Scientist: The target is a RidA family protein from Nonomuraea, with this sequence: MTITRLNPDELHKTPGYSHITVVEAGRTAFLAGQCPLDVTGALVGEGDQDAQVDQVVANALTALAAVNARPEQVVRSVIYVVSQDRAALGGVWQRLLDSPLAAAFTTASTLLGVTQLGFTGQLVELDLTAALGD

The starting design is a 71-residue minibinder: QSLEEQAREYAERRVEEFARAFEEHIERLKERAGGDPEEIARIERLIDAQLESFFRSITRRYLRRLREEQQ

The predicted pose of the binder on its target:
């Protein structure tokens, strides 16, 4: 399994993600969107964006561990934030880069603000794809 | 306070925050009826390893970011 991250000089310099991630043949795990819920389905960190990021990181690491994958094996990341405030989006991005999941955000990544997410009170969601190899 | 001290203090705070969140997360997993204790222990070990790797790297990465902002 080979994962290649490409940043052509003809594209802008990113703040840490890669413009392109290429995965050679192998198994791929598509994770469901990771939400800030505990194992019982209860929201962790209501009204608290930072607490929700931390719980989503824990859940993402748990999901990756279940398929024996490390954050470095993440090849696509989509970050959803419930906010109209660009500063809040930047805050989530920075907290993820300063987390044990940080390597997952060196890959092809998208960060966007949305009006709502699927669970009441949910402010953050991560949609991750990991390369598992053969 | 030097940039190195600022970076170390930031890294320690971030590690503590995630360690606390992970401890709560793992406790909830262990309290759940029907969970597989061996799988929970494996998840805990993998997460702990990620925390250790994170601690070693975050100080250098944050310090580099601070120095770049000065330039």
């Amino acid at each position: 399994m080979t994962i290649t991250r490409l940043n052509p000089d003809e594209l802008h310099k990113t703040p840490g993600y890669s413009h392109i991630t290429v995965v050679e043949a192998g198994r791929t795990a598509f994770l469901a969107g990771q939400c800030p819920l505990d194992v019982t389905g209860a929201l962790v960190g209501e009204g608290d964006q930072d607490a929700q990021v931390d719980q989503v990181v824990a859940n993402a690491l748990t999901a990756l561990a279940a398929v024996n994958a490390r954050p470095e094996q993440v090849v696509r990341s989509v970050i959803y934030v419930v906010s109209q405030d660009r500063a809040a989006l930047g805050g989530v991005w920075q907290r993820l880069l300063d987390s044990p999941l940080a390597a997952a955000f060196t890959t092809a990544s998208t960060l966007l603000g949305v009006t709502q997410l699927g669970f009441t009170g949910q402010l953050v969601e991560l949609d991750l794809t990991a390369a598992l190899g053969d | 306070q030097s940039l190195e001290e600022q970076a170390r203090e930031y890294a320690e705070r971030r590690v503590e925050e995630f360690a606390r969140a992970f401890e709560e997360h793992i406790e909830r997993l262990k309290e759940r009826a029907g969970g597989d204790p061996e799988e929970i222990a494996r998840i805990e070990r993998l997460i702990d390893a990620q925390l250790e790797s994170f601690f070693r790297s975050i100080t250098r990465r944050y310090l580099r970011r601070l120095r770049e902002e000065q330039q």

Colleague: All structures and binding changes here are computed predictions, not measurements.

Scientist: What does His25Asn + Arg32Lys do to the binder in the first round?

Colleague: His25 hydrogen-bonds to the target's Gln55 and Thr62 and rests against Ala58 and Asn59, while Arg32 touches target Val39. The pair is predicted to weaken binding, so the starting design remains the reference. Asn25 bonds to target Asn59, Thr62 and the Ala58 backbone, but Lys32 finds no lasting partner. The binder's Phe22 and Arg28 also lose some packing, which may contribute.

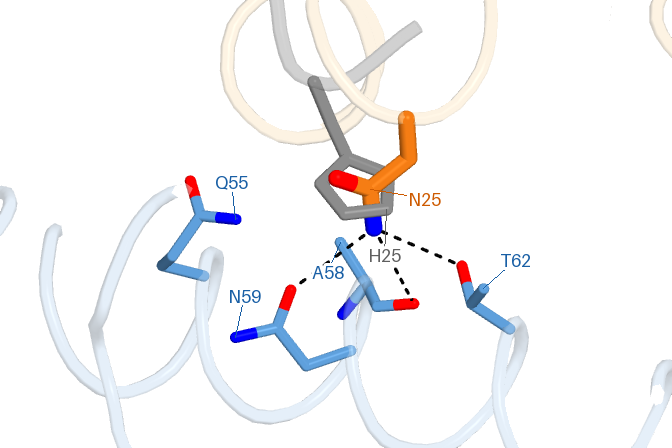
His25Asn is shown with the old side chain gray, the new one orange, and target Gln55, Ala58, Asn59 and Thr62 blue. Throughout, dashed lines are the polar contacts of just the one model drawn; the text follows the consensus of the predictions, so the two can differ.

Scientist: What about Arg14Gln + Leu51Tyr?

Colleague: Arg14 lies against the target's like-charged Arg95 and bonds to its Asp98 backbone; Leu51 only grazes target Pro100. Predicted binding is greatly reduced, and the binder has no reliable placement. Losing the backbone bond or adding bulk at 51 could be responsible.

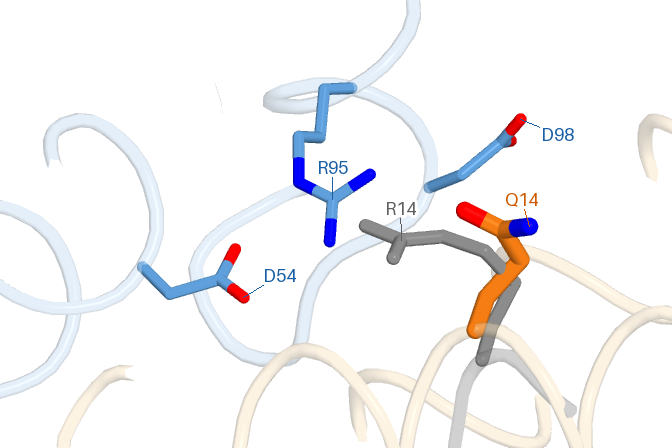
Arg14Gln is overlaid on the reference pose beside target Asp54, Arg95 and Asp98.

Scientist: How does Phe22Tyr + His25Asn fare?

Colleague: Phe22, on helix 1, sits against target Val57, Ala58, Leu61 and Pro100, a turn from His25 and its bonds to target Gln55 and Thr62. This is a better predicted binder and becomes the reference. The pose shifts: Tyr22 covers Ala58 and Leu61, and Asn25 bonds to target Gln55, Asn59, Thr62 and the Ala58 backbone. Binder Phe18 gains Ala58 and Leu61, though Arg28 loses its salt bridge to target Asp38. The compact amide seems to suit this polar patch, but it also appeared in a losing pair, so neither mutation gets sole credit.

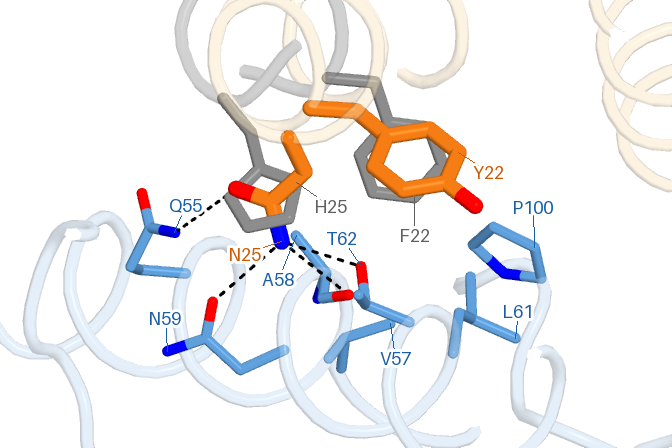
Phe22Tyr + His25Asn is shown with target Gln55, Ala58, Asn59, Leu61 and Thr62.

Scientist: And Glu24Trp + Phe54His on that design?

Colleague: Glu24 is near the target's similarly negative Asp38, and Phe54, on helix 2, lies over target Asp98, Ser99 and Pro100. The variant is a far poorer predicted binder, with no trustworthy pose. Polar histidine may be a poor cover for the proline ring, or the large tryptophan may interfere.

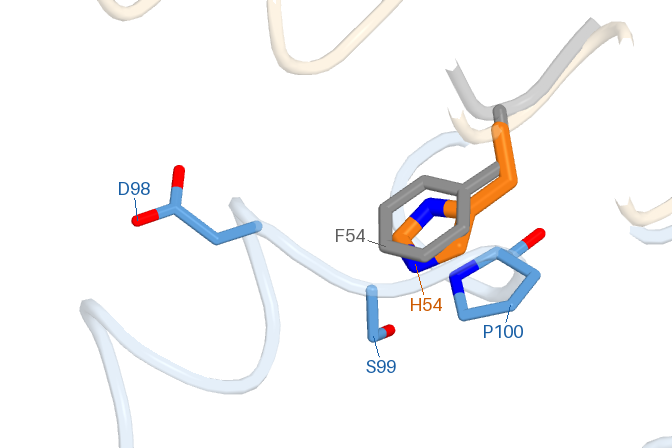
Phe54His is shown beside target Asp98, Ser99 and Pro100.

Scientist: What if those positions get Glu24Gln + Phe54Met?

Colleague: Starting from the same contacts, predicted binding is improved, and both mutations join the reference. Gln24 just brushes target Asp38 and Val39, while Met54 fits against Ser99 and Pro100. Binder Arg14 switches its salt bridge from target Asp54 to Asp98, and both it and Tyr10 lose hydrogen bonds to Asp98. Removing a repulsion while keeping a hydrophobic side chain at 54 plausibly helps, though the effects aren't separated.

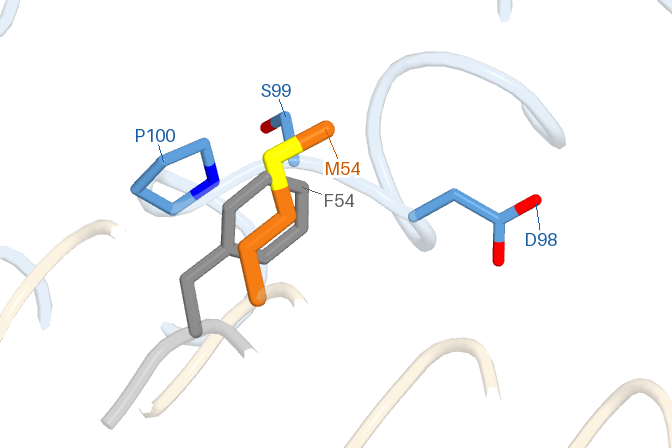
Phe54Met is shown beside target Asp98, Ser99 and Pro100.

Scientist: What happens with Glu17Arg + Tyr22Phe?

Colleague: Glu17 forms a salt bridge with target Arg95, close to target Asp54, and Tyr22 contacts Ala58 and Leu61. The pair is predicted to weaken binding sharply. Phe22 keeps that packing, while Arg17 pairs with target Asp48 but brings positive charge close to Arg95. The charge reversal is a likely cause, although the missing tyrosine hydroxyl could matter too.

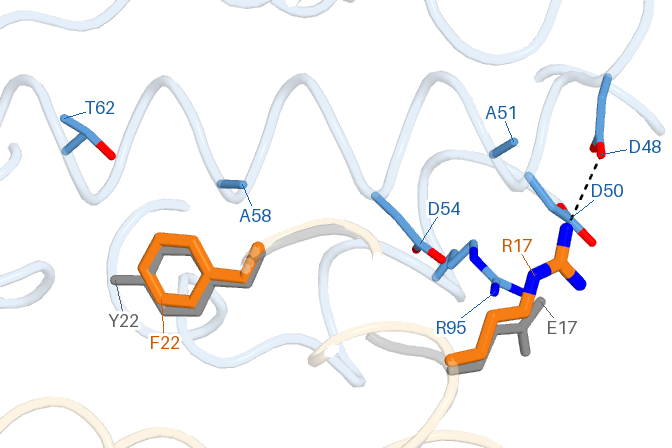
Glu17Arg + Tyr22Phe is shown with target Asp48, Asp54, Ala58 and Arg95.

Scientist: What does Glu52Ser do?

Colleague: Glu52, on helix 2, has no stable contact with the target. Predicted binding is essentially unchanged, and the reference keeps glutamate. Serine finds no partner either, so this position probably contributes little to the interface.

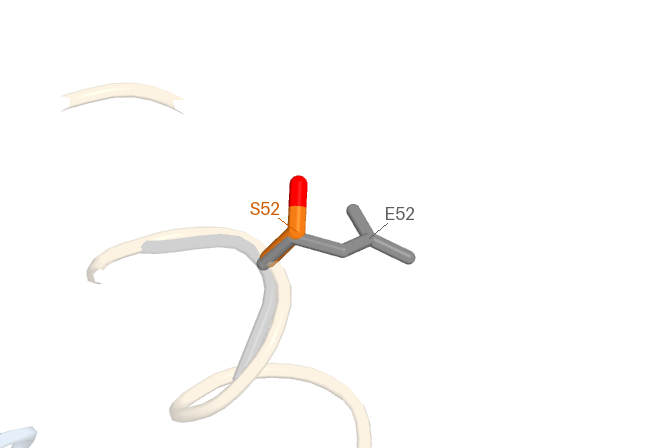
Glu52Ser is shown with no target residue near enough to draw.

Scientist: And Tyr22Val?

Colleague: The tyrosine ring lies on Ala58 and Leu61 of a target helix. With valine, predicted binding is greatly reduced. Val22 reaches only Ala58; binder Phe18 also loses Ala58 and Leu61, and Ala21 loses target Asp54. A short, branched side chain apparently cannot fill the ring's space, and the neighboring packing suffers with it.

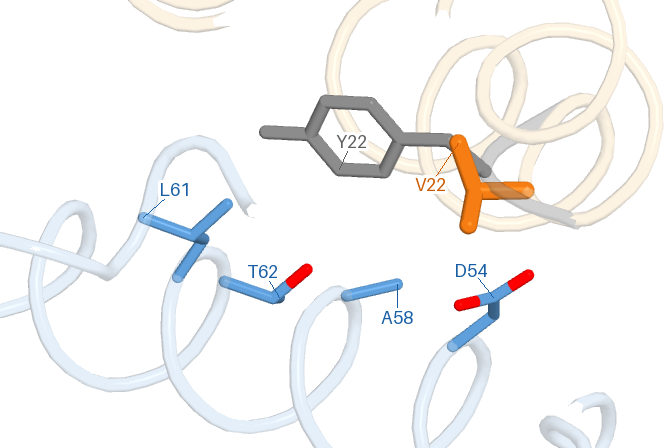
Tyr22Val is shown with target Asp54, Ala58, Leu61 and Thr62.

Scientist: How does the round with Ser57Tyr go?

Colleague: The binder's Ser57, on helix 2, only skims target Leu97. The mutation gives a poorer predicted binder. Tyr57 reaches target Ala102, while binder Arg14 trades its salt bridge with Asp98 for Asp54, and Tyr10 regains its bond to Asp98. The bulky ring may nudge the interface into a less favorable arrangement, but the contacts don't clearly explain the loss.

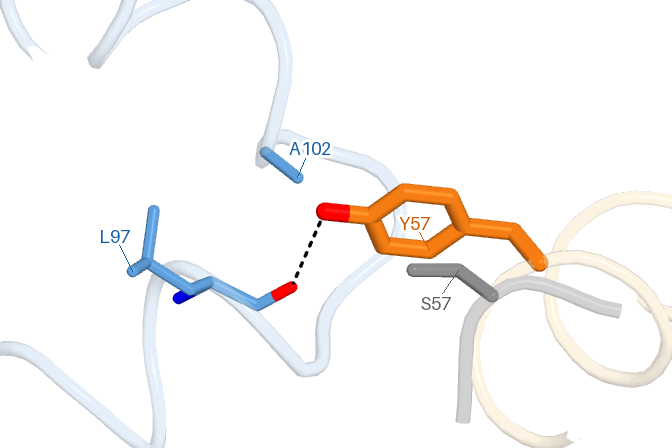
Ser57Tyr is shown beside target Leu97 and Ala102.

Scientist: What about Phe18Leu + Arg61Ile?

Colleague: Phe18 nestles among target Asp54, Val57, Ala58, Leu61 and Pro100. Binder Arg61 leans on target Leu97 and forms a salt bridge with Asp98. Together the mutations are predicted to weaken binding severely, leaving no dependable pose. Leucine may underfill the ring's site, and isoleucine cannot make the salt bridge; either could explain it.

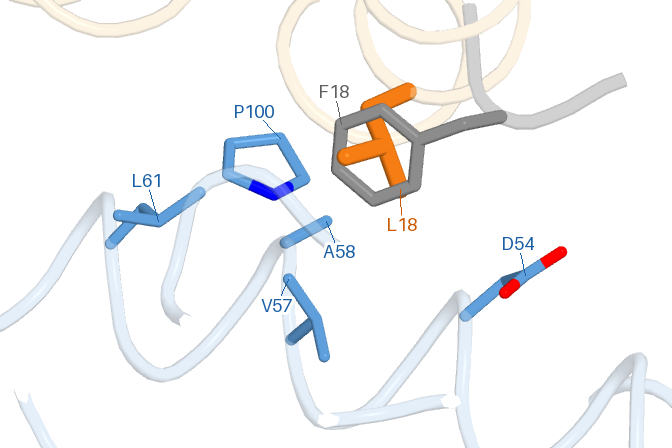
Phe18Leu is shown among target Asp54, Val57, Ala58, Leu61 and Pro100.

Scientist: What comes of Arg28Tyr?

Colleague: Arg28 rests on Val39 in a target loop. Predicted binding stays about the same, so arginine is retained. Tyr28 touches the same valine, suggesting that a ring and arginine's long stem serve similarly here.

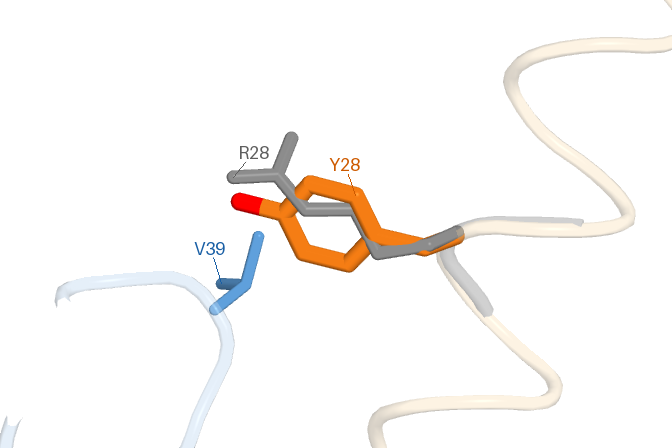
Arg28Tyr is shown beside target Val39.

Scientist: And Phe18Trp + Ala21Glu?

Colleague: Phe18 occupies the largely hydrophobic site around target Val57, and Ala21 sits against target Asp54. This is a much poorer predicted binder, whose position on the target is uncertain. Tryptophan may be too large, and glutamate would put bulk and negative charge beside an aspartate, but neither is tested alone.

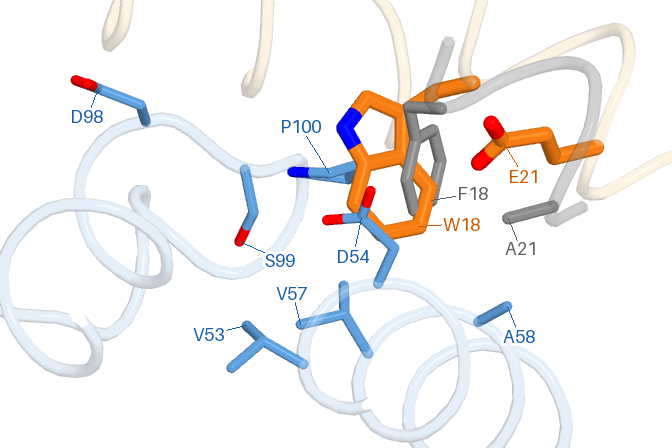
Phe18Trp + Ala21Glu is shown with target Asp54, Val57, Ala58 and Pro100.

Scientist: What does Glu17Met do by itself?

Colleague: Glu17 has both an attraction to target Arg95 and a possible repulsion from target Asp54. Replacing it greatly reduces predicted binding. Met17 makes only glancing contact with Arg95, which suggests that the salt bridge is worth considerably more than relief from the nearby like charge.

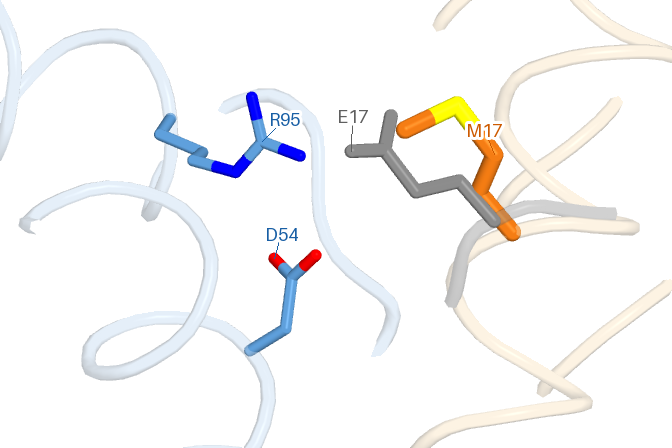
Glu17Met is shown beside target Asp54 and Arg95.

Scientist: How about Glu17Trp + Ala21Gln?

Colleague: In the reference, these residues meet target Arg95 and Asp54, respectively. Predicted binding is sharply reduced, and no convincing pose emerges. Losing the salt bridge may be enough, as the previous round implies, and glutamine may also crowd the space that alanine fits.

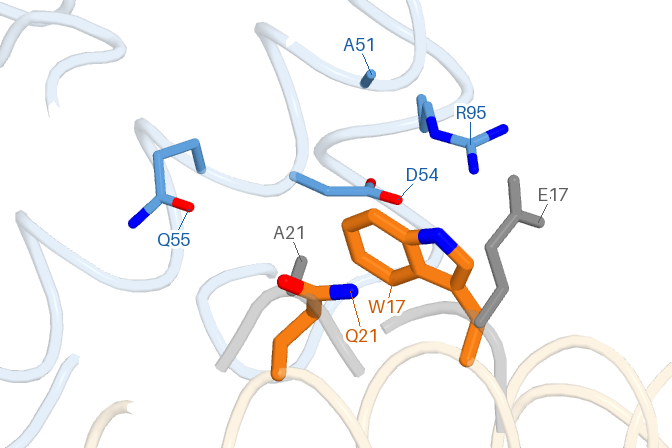
Glu17Trp + Ala21Gln is overlaid on the reference pose near target Ala51, Asp54, Gln55 and Arg95.

Scientist: What happens with Ser57Asn?

Colleague: Ser57 still has just its faint contact with target Leu97. The mutation is predicted to strengthen binding and enters the reference. Asn57 hydrogen-bonds to the Leu97 backbone. Its amide probably reaches a partner that serine is too short for, without tyrosine's bulk.

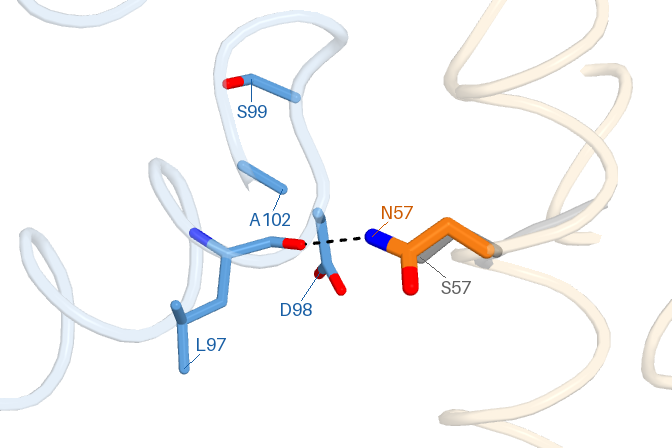
Ser57Asn is shown with target Leu97, Asp98, Ser99 and Ala102.

Scientist: And Tyr22Phe + Ile58Pro?

Colleague: Tyr22 covers target Ala58 and Leu61, while the binder's Ile58 presses against target Asp98. The variant is a far poorer predicted binder and cannot be placed reliably. Proline lacks the backbone hydrogen that a helix needs and probably distorts helix 2, though a contribution from Tyr22Phe can't be excluded.

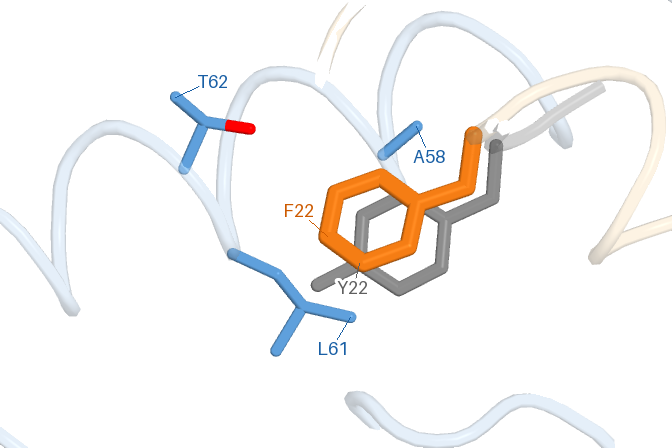
Tyr22Phe is shown beside target Ala58, Leu61 and Thr62.

Scientist: Which design is best overall?

Colleague: The one carrying Phe22Tyr + Glu24Gln + His25Asn + Phe54Met + Ser57Asn. It is a far better predicted binder than the start, and its interface is modelled with confidence. Its sequence is: QSLEEQAREYAERRVEEFARAYEQNIERLKERAGGDPEEIARIERLIDAQLESMFRNITRRYLRRLREEQQ

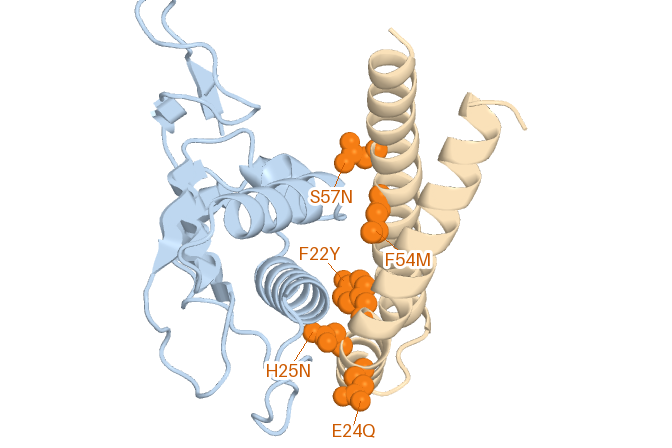
The final complex is shown with the target pale blue, the binder pale orange, and side chains that differ from the start as orange spheres.

Scientist: So what does this target want from a binder?

Colleague: On helix 1, the predictions favor aromatic rings, Phe18 and Tyr22, over the target's hydrophobic patch around Ala58 and Leu61. Beside them, they favor an acidic residue at 17 for target Arg95, a small Ala21 against target Asp54, and, in company with Tyr22, an Asn25 bonding to target Gln55, Asn59 and Thr62.

On helix 2, they favor hydrophobic Met54 over target Ser99 and Pro100, a gain shared with neutral Gln24 on helix 1, and a compact amide at 57 for the target's Leu97 backbone. Binder Arg14 and Arg61 supply positive charge around target Asp98. The evidence is clearest at binder positions 17, 22 and 57, where single mutations isolate the effects, while 28 and 52 tolerate the substitutions tried.

The predictions argue against removing the acid at 17, shrinking the ring at 22 to valine, or putting a bulky ring at 57. With less certainty, because the mutations come in pairs, they also disfavor resizing Phe18, enlarging Ala21, replacing Arg14 or Arg61, histidine at 54, and proline within helix 2.